# Editing a nanobody against a tape measure chaperone

The target is a tape measure chaperone, a kind of protein that helps bacteriophages assemble their tails. The site on it is largely helical, with adjoining loops, and mixes hydrophobic and polar side chains. None of the nanobodies here has been made or tested, so every structure and outcome is a prediction.

Target sequence, which may be a single domain: MAKFKIRIGGELPSFKLPVTFTCPDGKDATINMTVKHHSTDEMKEFYESEEKAPKGNVDFIRFMAEGWDLDEEFTDENISWLCSHYPSFVMALPQTYMAALAGHRAKV

Starting nanobody: QVQLVESGGGLVQPGGSLRLSCAASRSLSDFFSMGWYRQAPGKERESVASHYGRRRIIYADSVKGRFTISRDNAKNTVYLQMNSLKPEDTAVYYCTTIDYDDGERSWGQGTQVTVSS

This is the structural model for those sequences.
């Protein structure tokens, strides 16, 4: 199998990110997201942009993520449904993502 | 690193209003997240309101419609306008940030809000 090797200036592969959040019944759930590897400059430029910064959940999430391990397809409609029914996921994803980008180890 | 200084807490009657301020020692554009958590006696710290980037705002269900988070970039300050306060809102309120560059969460020292008749 080919090993991942860092290349300066090369494209950065997406990676898997487990996101754990508390459901309305008080139990934890985990969704394994497929997330994009943004630089800190890319994160700041997008989320602080006067014109582009997202106000809604779909655009907010799609900049960070491109997929998940749920059976349902990763679509705007399904993202919206998830966010409206599991607001704790909306809170957990960005925090987990920023920790991962910064190299903070997620605990199992 | 960042210093976060909260102010505006105090004692207020039920139905009253308070405005919390959090002055940051750096530009607010340095933070992916800036917002407010609270901790009541005997309870875990919980999120109240968070500002993600320039425009995304998320509130806890328990405060929706009563609390408004805002920021003033020129003053490096985040506000929490708290209206229609209830005894259940009694807590220490903490300002918190997540830095774009290192992903680290920082906390202020907290400001006490007490809602009592």
């Amino acid at each position: 199998m080919a090993k991942f090797k860092i290349r300066i200036g090369g494209e950065l592969p997406s990676f898997k990110l487990p996101v754990t959040f508390t459901c309305p019944d008080g139990k934890d759930a985990t969704i394994n997201m497929t997330v994009k590897h943004h630089s800190t400059d890319e994160m700041k430029e997008f989320y602080e942009s006067e014109e582009k910064a997202p106000k809604g959940n779909v655009d907010f999430i799609r900049f960070m993520a491109e997929g998940w391990d749920l059976d349902e397809e990763f679509t705007d409609e399904n993202i919206s449904w998830l966010c409206s029914h599991y607001p704790s996921f909306v809170m957990a994803l960005p925090q987990t993502y920023m920790a991962a980008l910064a190299g903070h180890r997620a605990k199992v | 690193q960042v210093q976060l200084v909260e102010s505006g807490g105090g004692l207020v009657q039920p139905g009253g209003s308070l405005r919390l301020s959090c002055a940051a020692s750096r530009s607010l554009s340095d933070f992916f997240s800036m917002g407010w958590y609270r901790q009541a006696p005997g309870k875990e710290r919980e999120s109240v309101a968070s500002h993600y980037g320039r425009r995304r705002i998320i509130y806890a269900d328990s405060v929706k419609g009563r609390f408004t988070i805002s920021r003033d970039n020129a003053k490096n300050t985040v506000y929490l306008q708290m209206n229609s306060l209830k005894p259940e809102d009694t807590a220490v309120y903490y300002c918190t940030t997540i830095d774009y560059d290192d992903g680290e969460r920082s906390w202020g020292q907290g400001t006490q809000v007490t809602v009592s008749s």

Numbering runs sequentially along each chain, without an antibody scheme. Each variant is compared with the parent, the best design so far.

## G103F

G103F, in CDR3, ranks higher than the starting design. The binder's Gly103 only grazes the target, whereas phenylalanine packs against target Thr40, Met43, Met98, Leu101 and Ala102. Covering this mostly hydrophobic patch probably outweighs losses elsewhere, including a salt bridge from binder Arg71 to target Glu48. This variant becomes the parent.

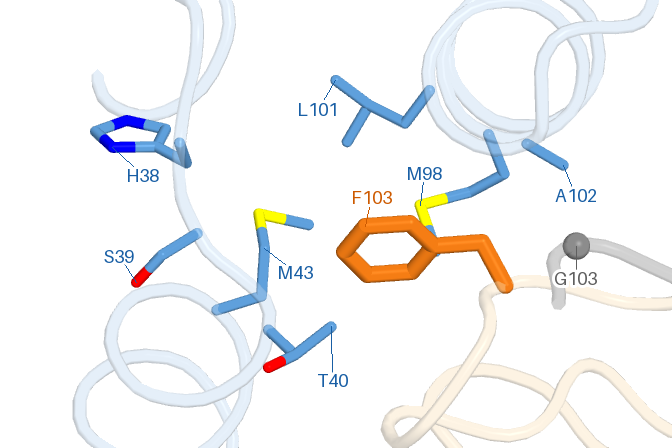
G103F beside target Thr40, Met43, Met98, Leu101 and Ala102, with the old side chain gray, the new one orange and target residues blue. Only one of the repeated predictions is pictured each time, with dashes for its possible hydrogen bonds; the discussion ignores those that don't recur across predictions.

## S33E

With S33E in CDR1, the design ranks higher, and the edit is kept. Serine has no stable contact here, and glutamate only brushes target Gln95. The longer side chain may offer that amide a polar partner, but so faint a contact does not clearly explain the gain.

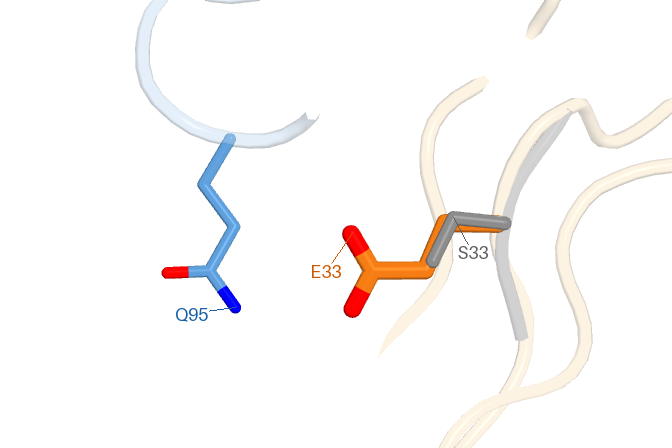
S33E with target Gln95.

## S29Y and G53I

Pairing S29Y in CDR1 with G53I in CDR2 ranks far lower. In the parent, binder Ser29 lies at the fringe of target Lys44 and Glu48, and binder Gly53 skims target Tyr47 and Glu48. The variant cannot be placed reliably on the target. Either larger side chain might crowd the interface, and their effects cannot be separated.

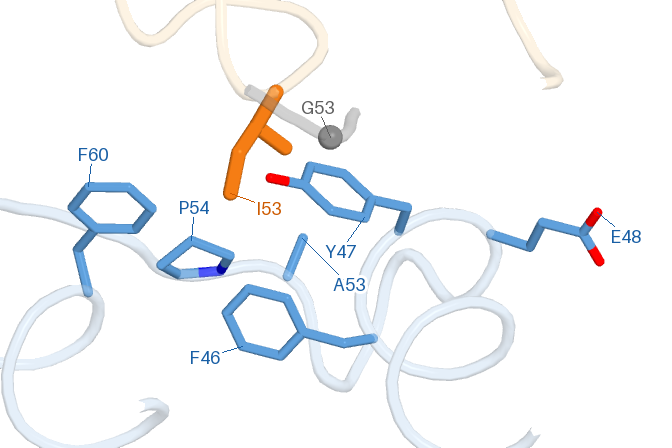
G53I near target Tyr47, Glu48, Pro54 and Phe60.

## F32D

F32D, in CDR1, ranks far below the parent. The binder's Phe32 nestles among target Met43, Tyr47, Phe60, Pro94 and Met98, and with aspartate no dependable binding geometry emerges. The likely cost is twofold: the ring's packing is gone, and a charge faces a surface that offers little to replace its surrounding water.

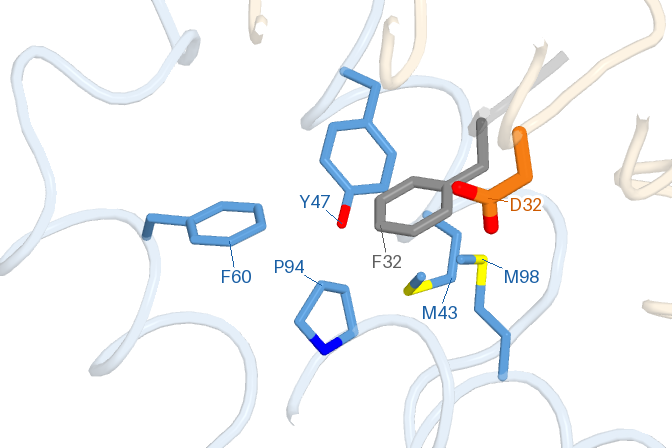
F32D among target Met43, Tyr47, Phe60, Pro94 and Met98.

## F31Y and D101E

The variant carrying F31Y in CDR1 and D101E in CDR3 ranks lower. Before and after, binder position 31 makes only glancing contact with target Glu48, as does binder position 101 with target Thr40. The contacts do not explain the drop, and neither edit is kept.

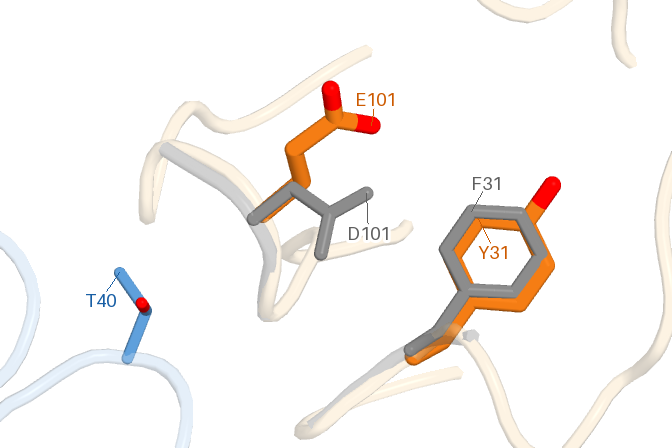
F31Y and D101E with target Thr40.

## I58V

I58V, in CDR2, ranks about level with the parent, which stays in place. The binder's Ile58 rests against target Phe60, Val90 and Met91. Valine keeps the latter two, while other binder contacts shift a little. A smaller branched hydrophobe appears sufficient here.

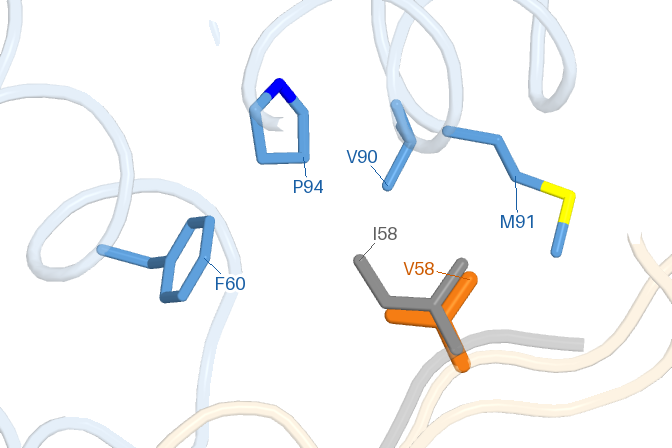
I58V beside target Phe60, Val90 and Met91.

## Y100D

Y100D, in CDR3, ranks much lower. The binder's Tyr100 lies across target Met43, Lys44, Tyr47 and Glu48, and hydrogen bonds to that glutamate. The variant yields no trustworthy model of the complex. Aspartate is probably too short to cover this helical surface, and its charge may repel target Glu48.

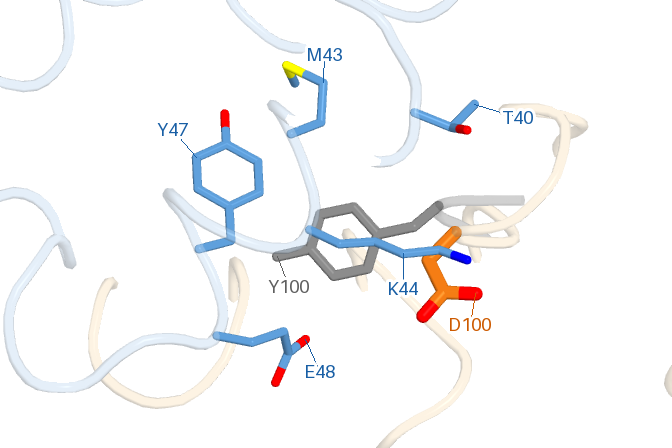
Y100D against target Met43, Lys44, Tyr47 and Glu48.

## G53D

On its own, G53D ranks far lower. The binder's Gly53 lightly touches target Tyr47 and Glu48, and with aspartate the nanobody's placement becomes uncertain. Both variants that add a side chain here fare badly, suggesting a need for glycine's small size or backbone freedom, though the isoleucine came with another edit.

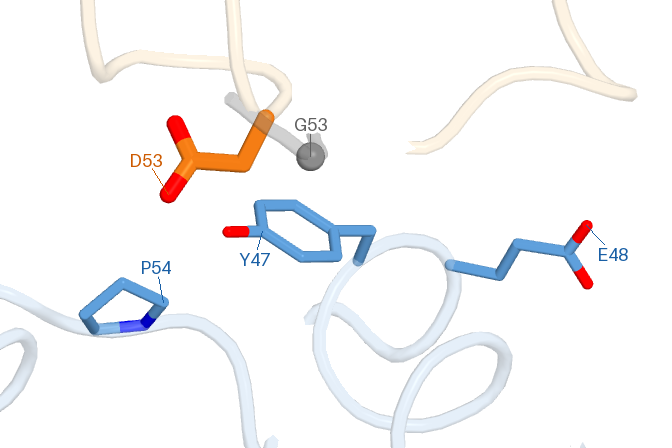
G53D near target Tyr47, Glu48 and Pro54.

## F103R

The F103R variant ranks lower, so phenylalanine stays. Arginine still packs against target Thr40, Met98, Leu101 and Ala102 and adds a hydrogen bond to the backbone of target His38, but it loses target Met43. The new bond apparently cannot make up for trading an aromatic ring for a flexible, charged chain on a greasy patch.

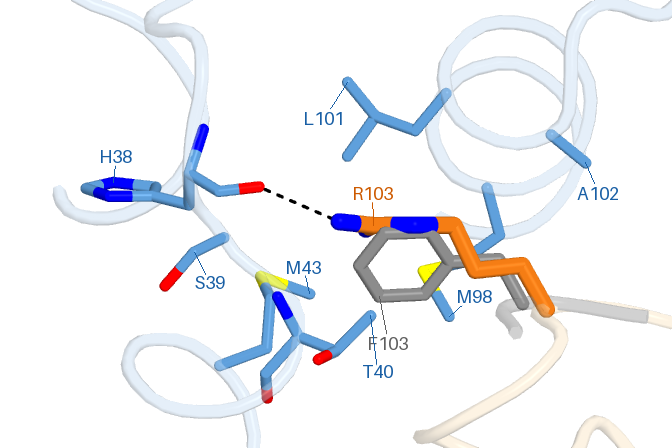
F103R with target His38, Thr40, Met43, Met98, Leu101 and Ala102.

## Y52K and Y59I

Together, the CDR2 edits Y52K and Y59I rank far lower. The binder's Tyr52 packs against target Phe60 and Pro94 and hydrogen bonds to target Gln95, while binder Tyr59 hardly reaches target Met91. No reliable complex is predicted for the variant. Putting a charge in place of the well-packed ring is a plausible cause, but this pair does not isolate it.

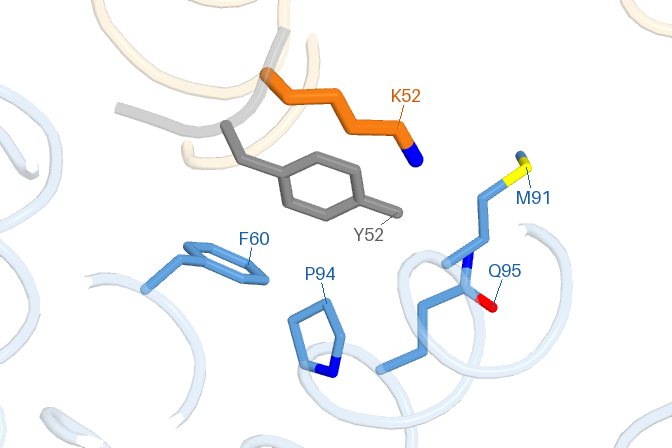
Y52K among target Phe60, Met91, Pro94 and Gln95.

## S29N and F32W

Combining S29N and F32W gives a variant that ranks much lower. The binder's Asn29 remains as peripheral as serine was. Its Trp32 keeps target Met43, Tyr47, Pro94 and Met98 but loses Phe60. The larger ring may fit this hollow poorly, although a contribution from S29N cannot be excluded.

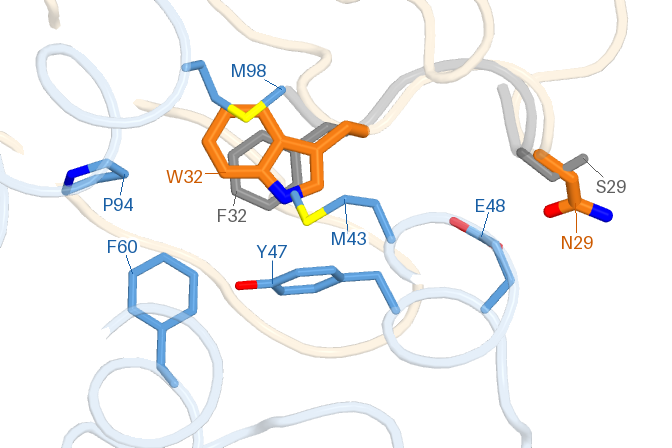
F32W and S29N with target Met43, Tyr47, Glu48, Phe60, Pro94 and Met98.

## D30L

D30L, in CDR1, ranks far beneath the parent. The binder's Asp30 forms a salt bridge with target Lys44, which leucine merely grazes. Hydrogen bonds from binder Arg55 and Arg56 to the backbone of target Ala53 and Lys55 also disappear. The charge pair may help seat the nanobody as a whole.

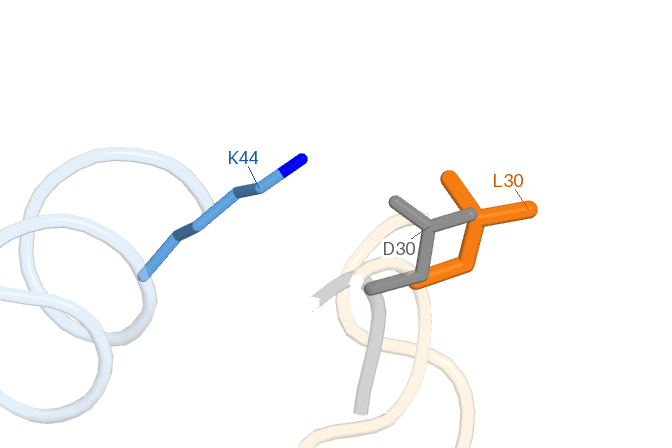
D30L beside target Lys44.

## Y52N

With Y52N, the design ranks far lower. Tyrosine's contacts with target Phe60, Pro94 and Gln95 give way to a complex too uncertain to interpret. Asparagine can form hydrogen bonds but has no broad nonpolar face, so this result, like the lysine variant, suggests that the ring matters.

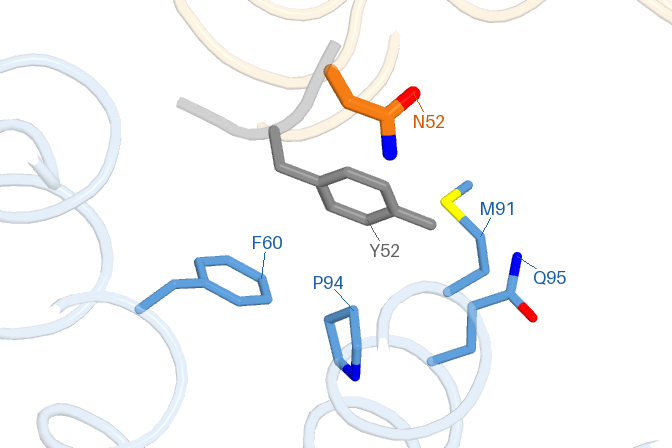
Y52N near target Phe60, Met91, Pro94 and Gln95.

## F31G and Y59T

F31G with Y59T ranks much lower. Binder position 31 still skims target Glu48, and binder position 59 loses its faint touch on target Met91. Binder Arg55 and Arg56 also lose hydrogen bonds to the target backbone. One or both rings may support the nanobody's loop shapes despite contributing little direct contact.

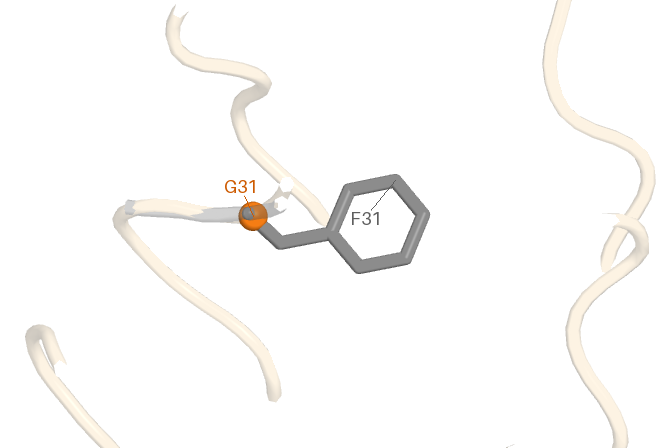
F31G, with no target residue close enough to be drawn.

## Y52F and R55H

The CDR2 pair Y52F and R55H ranks higher and becomes the parent. The binder's Phe52 gives up tyrosine's hydrogen bond but packs against target Met91 and Gln95 as well as Phe60 and Pro94. Binder Glu33 now hydrogen bonds to target Gln95, perhaps standing in for the missing hydroxyl.

Binder His55 loses arginine's hydrogen bonds to the backbone of target Glu50 and Ala53, and lies along target Ala53, Pro54 and Lys55. Broader packing may explain the gain, but neither edit can be credited alone.

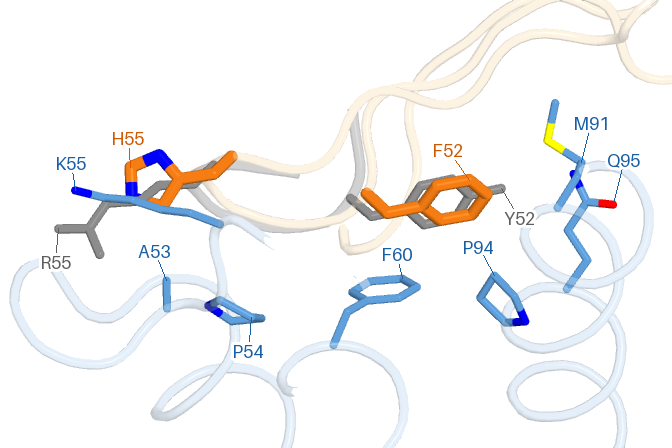
R55H and Y52F with target Ala53, Pro54, Lys55, Phe60, Met91, Pro94 and Gln95.

## R56Q

R56Q, in CDR2, leaves the rank essentially unchanged and is not carried forward. Glutamine drops arginine's contacts with target Lys55 and Gly56, yet retains the hydrogen bond to target Asn57 and the packing on target Phe60. The positive charge therefore seems dispensable.

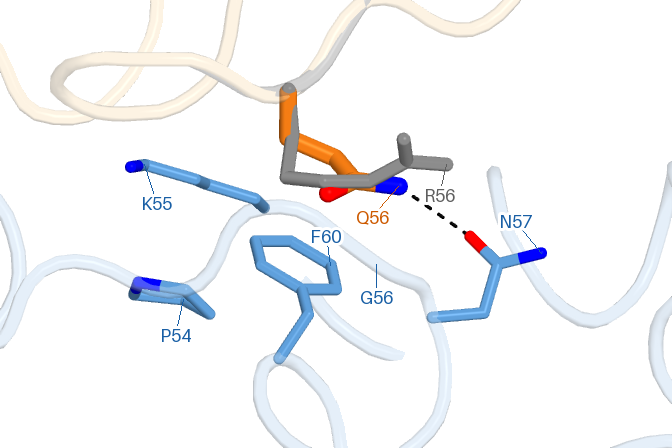
R56Q beside target Lys55, Gly56, Asn57 and Phe60.

## I58M

The I58M variant ranks far lower. Methionine meets target Val90 and Met91 just as isoleucine does, but binder Phe32 and Phe52 both lose target Phe60, and the salt bridge from binder Asp30 to target Lys44 breaks. Since valine is tolerated here, the longer, unbranched chain may be nudging the interface out of register.

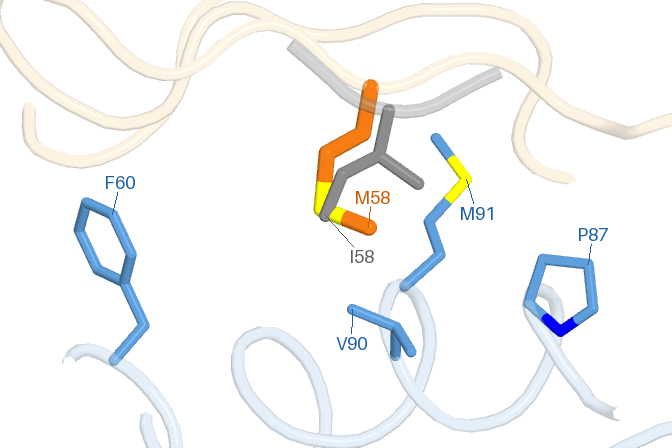
I58M among target Phe60, Pro87, Val90 and Met91.

## The final design

The best design carries G103F, S33E, Y52F and R55H. It ranks far higher than the start, and its interface is predicted with confidence.

Final sequence: QVQLVESGGGLVQPGGSLRLSCAASRSLSDFFEMGWYRQAPGKERESVASHFGRHRIIYADSVKGRFTISRDNAKNTVYLQMNSLKPEDTAVYYCTTIDYDDFERSWGQGTQVTVSS

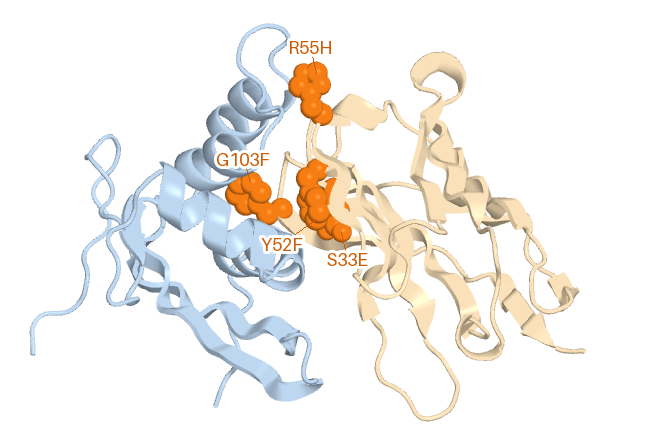
The final complex, with the target pale blue, the binder pale orange and side chains that differ from the start as orange spheres.

## What this target wants

The predictions favor aromatic rings from all three CDRs on the target's helices. Binder Phe32 and Phe52 share the surface around target Phe60 and Pro94, binder Tyr100 spans target Met43 to Glu48, and binder Phe103 covers the patch around target Met98 and Leu101. Binder position 58 suits a compact, branched hydrophobe, either isoleucine or valine.

Around this core, the models favor matched polar partners: binder Asp30 for target Lys44, binder Arg54 for target Glu50, and binder Glu33, Tyr37 and Ser47 for target Gln95. Along the target's loop, binder position 55 takes histidine, at least alongside Y52F, and position 56 accepts arginine or glutamine.

On the binder, the predictions argue against replacing the core rings with charged or small polar residues, removing the acid at position 30, adding a side chain at 53 or putting methionine at 58. Tryptophan at 32 and changes at 29, 31, 59 and 101 also look risky, though that evidence comes only from paired edits.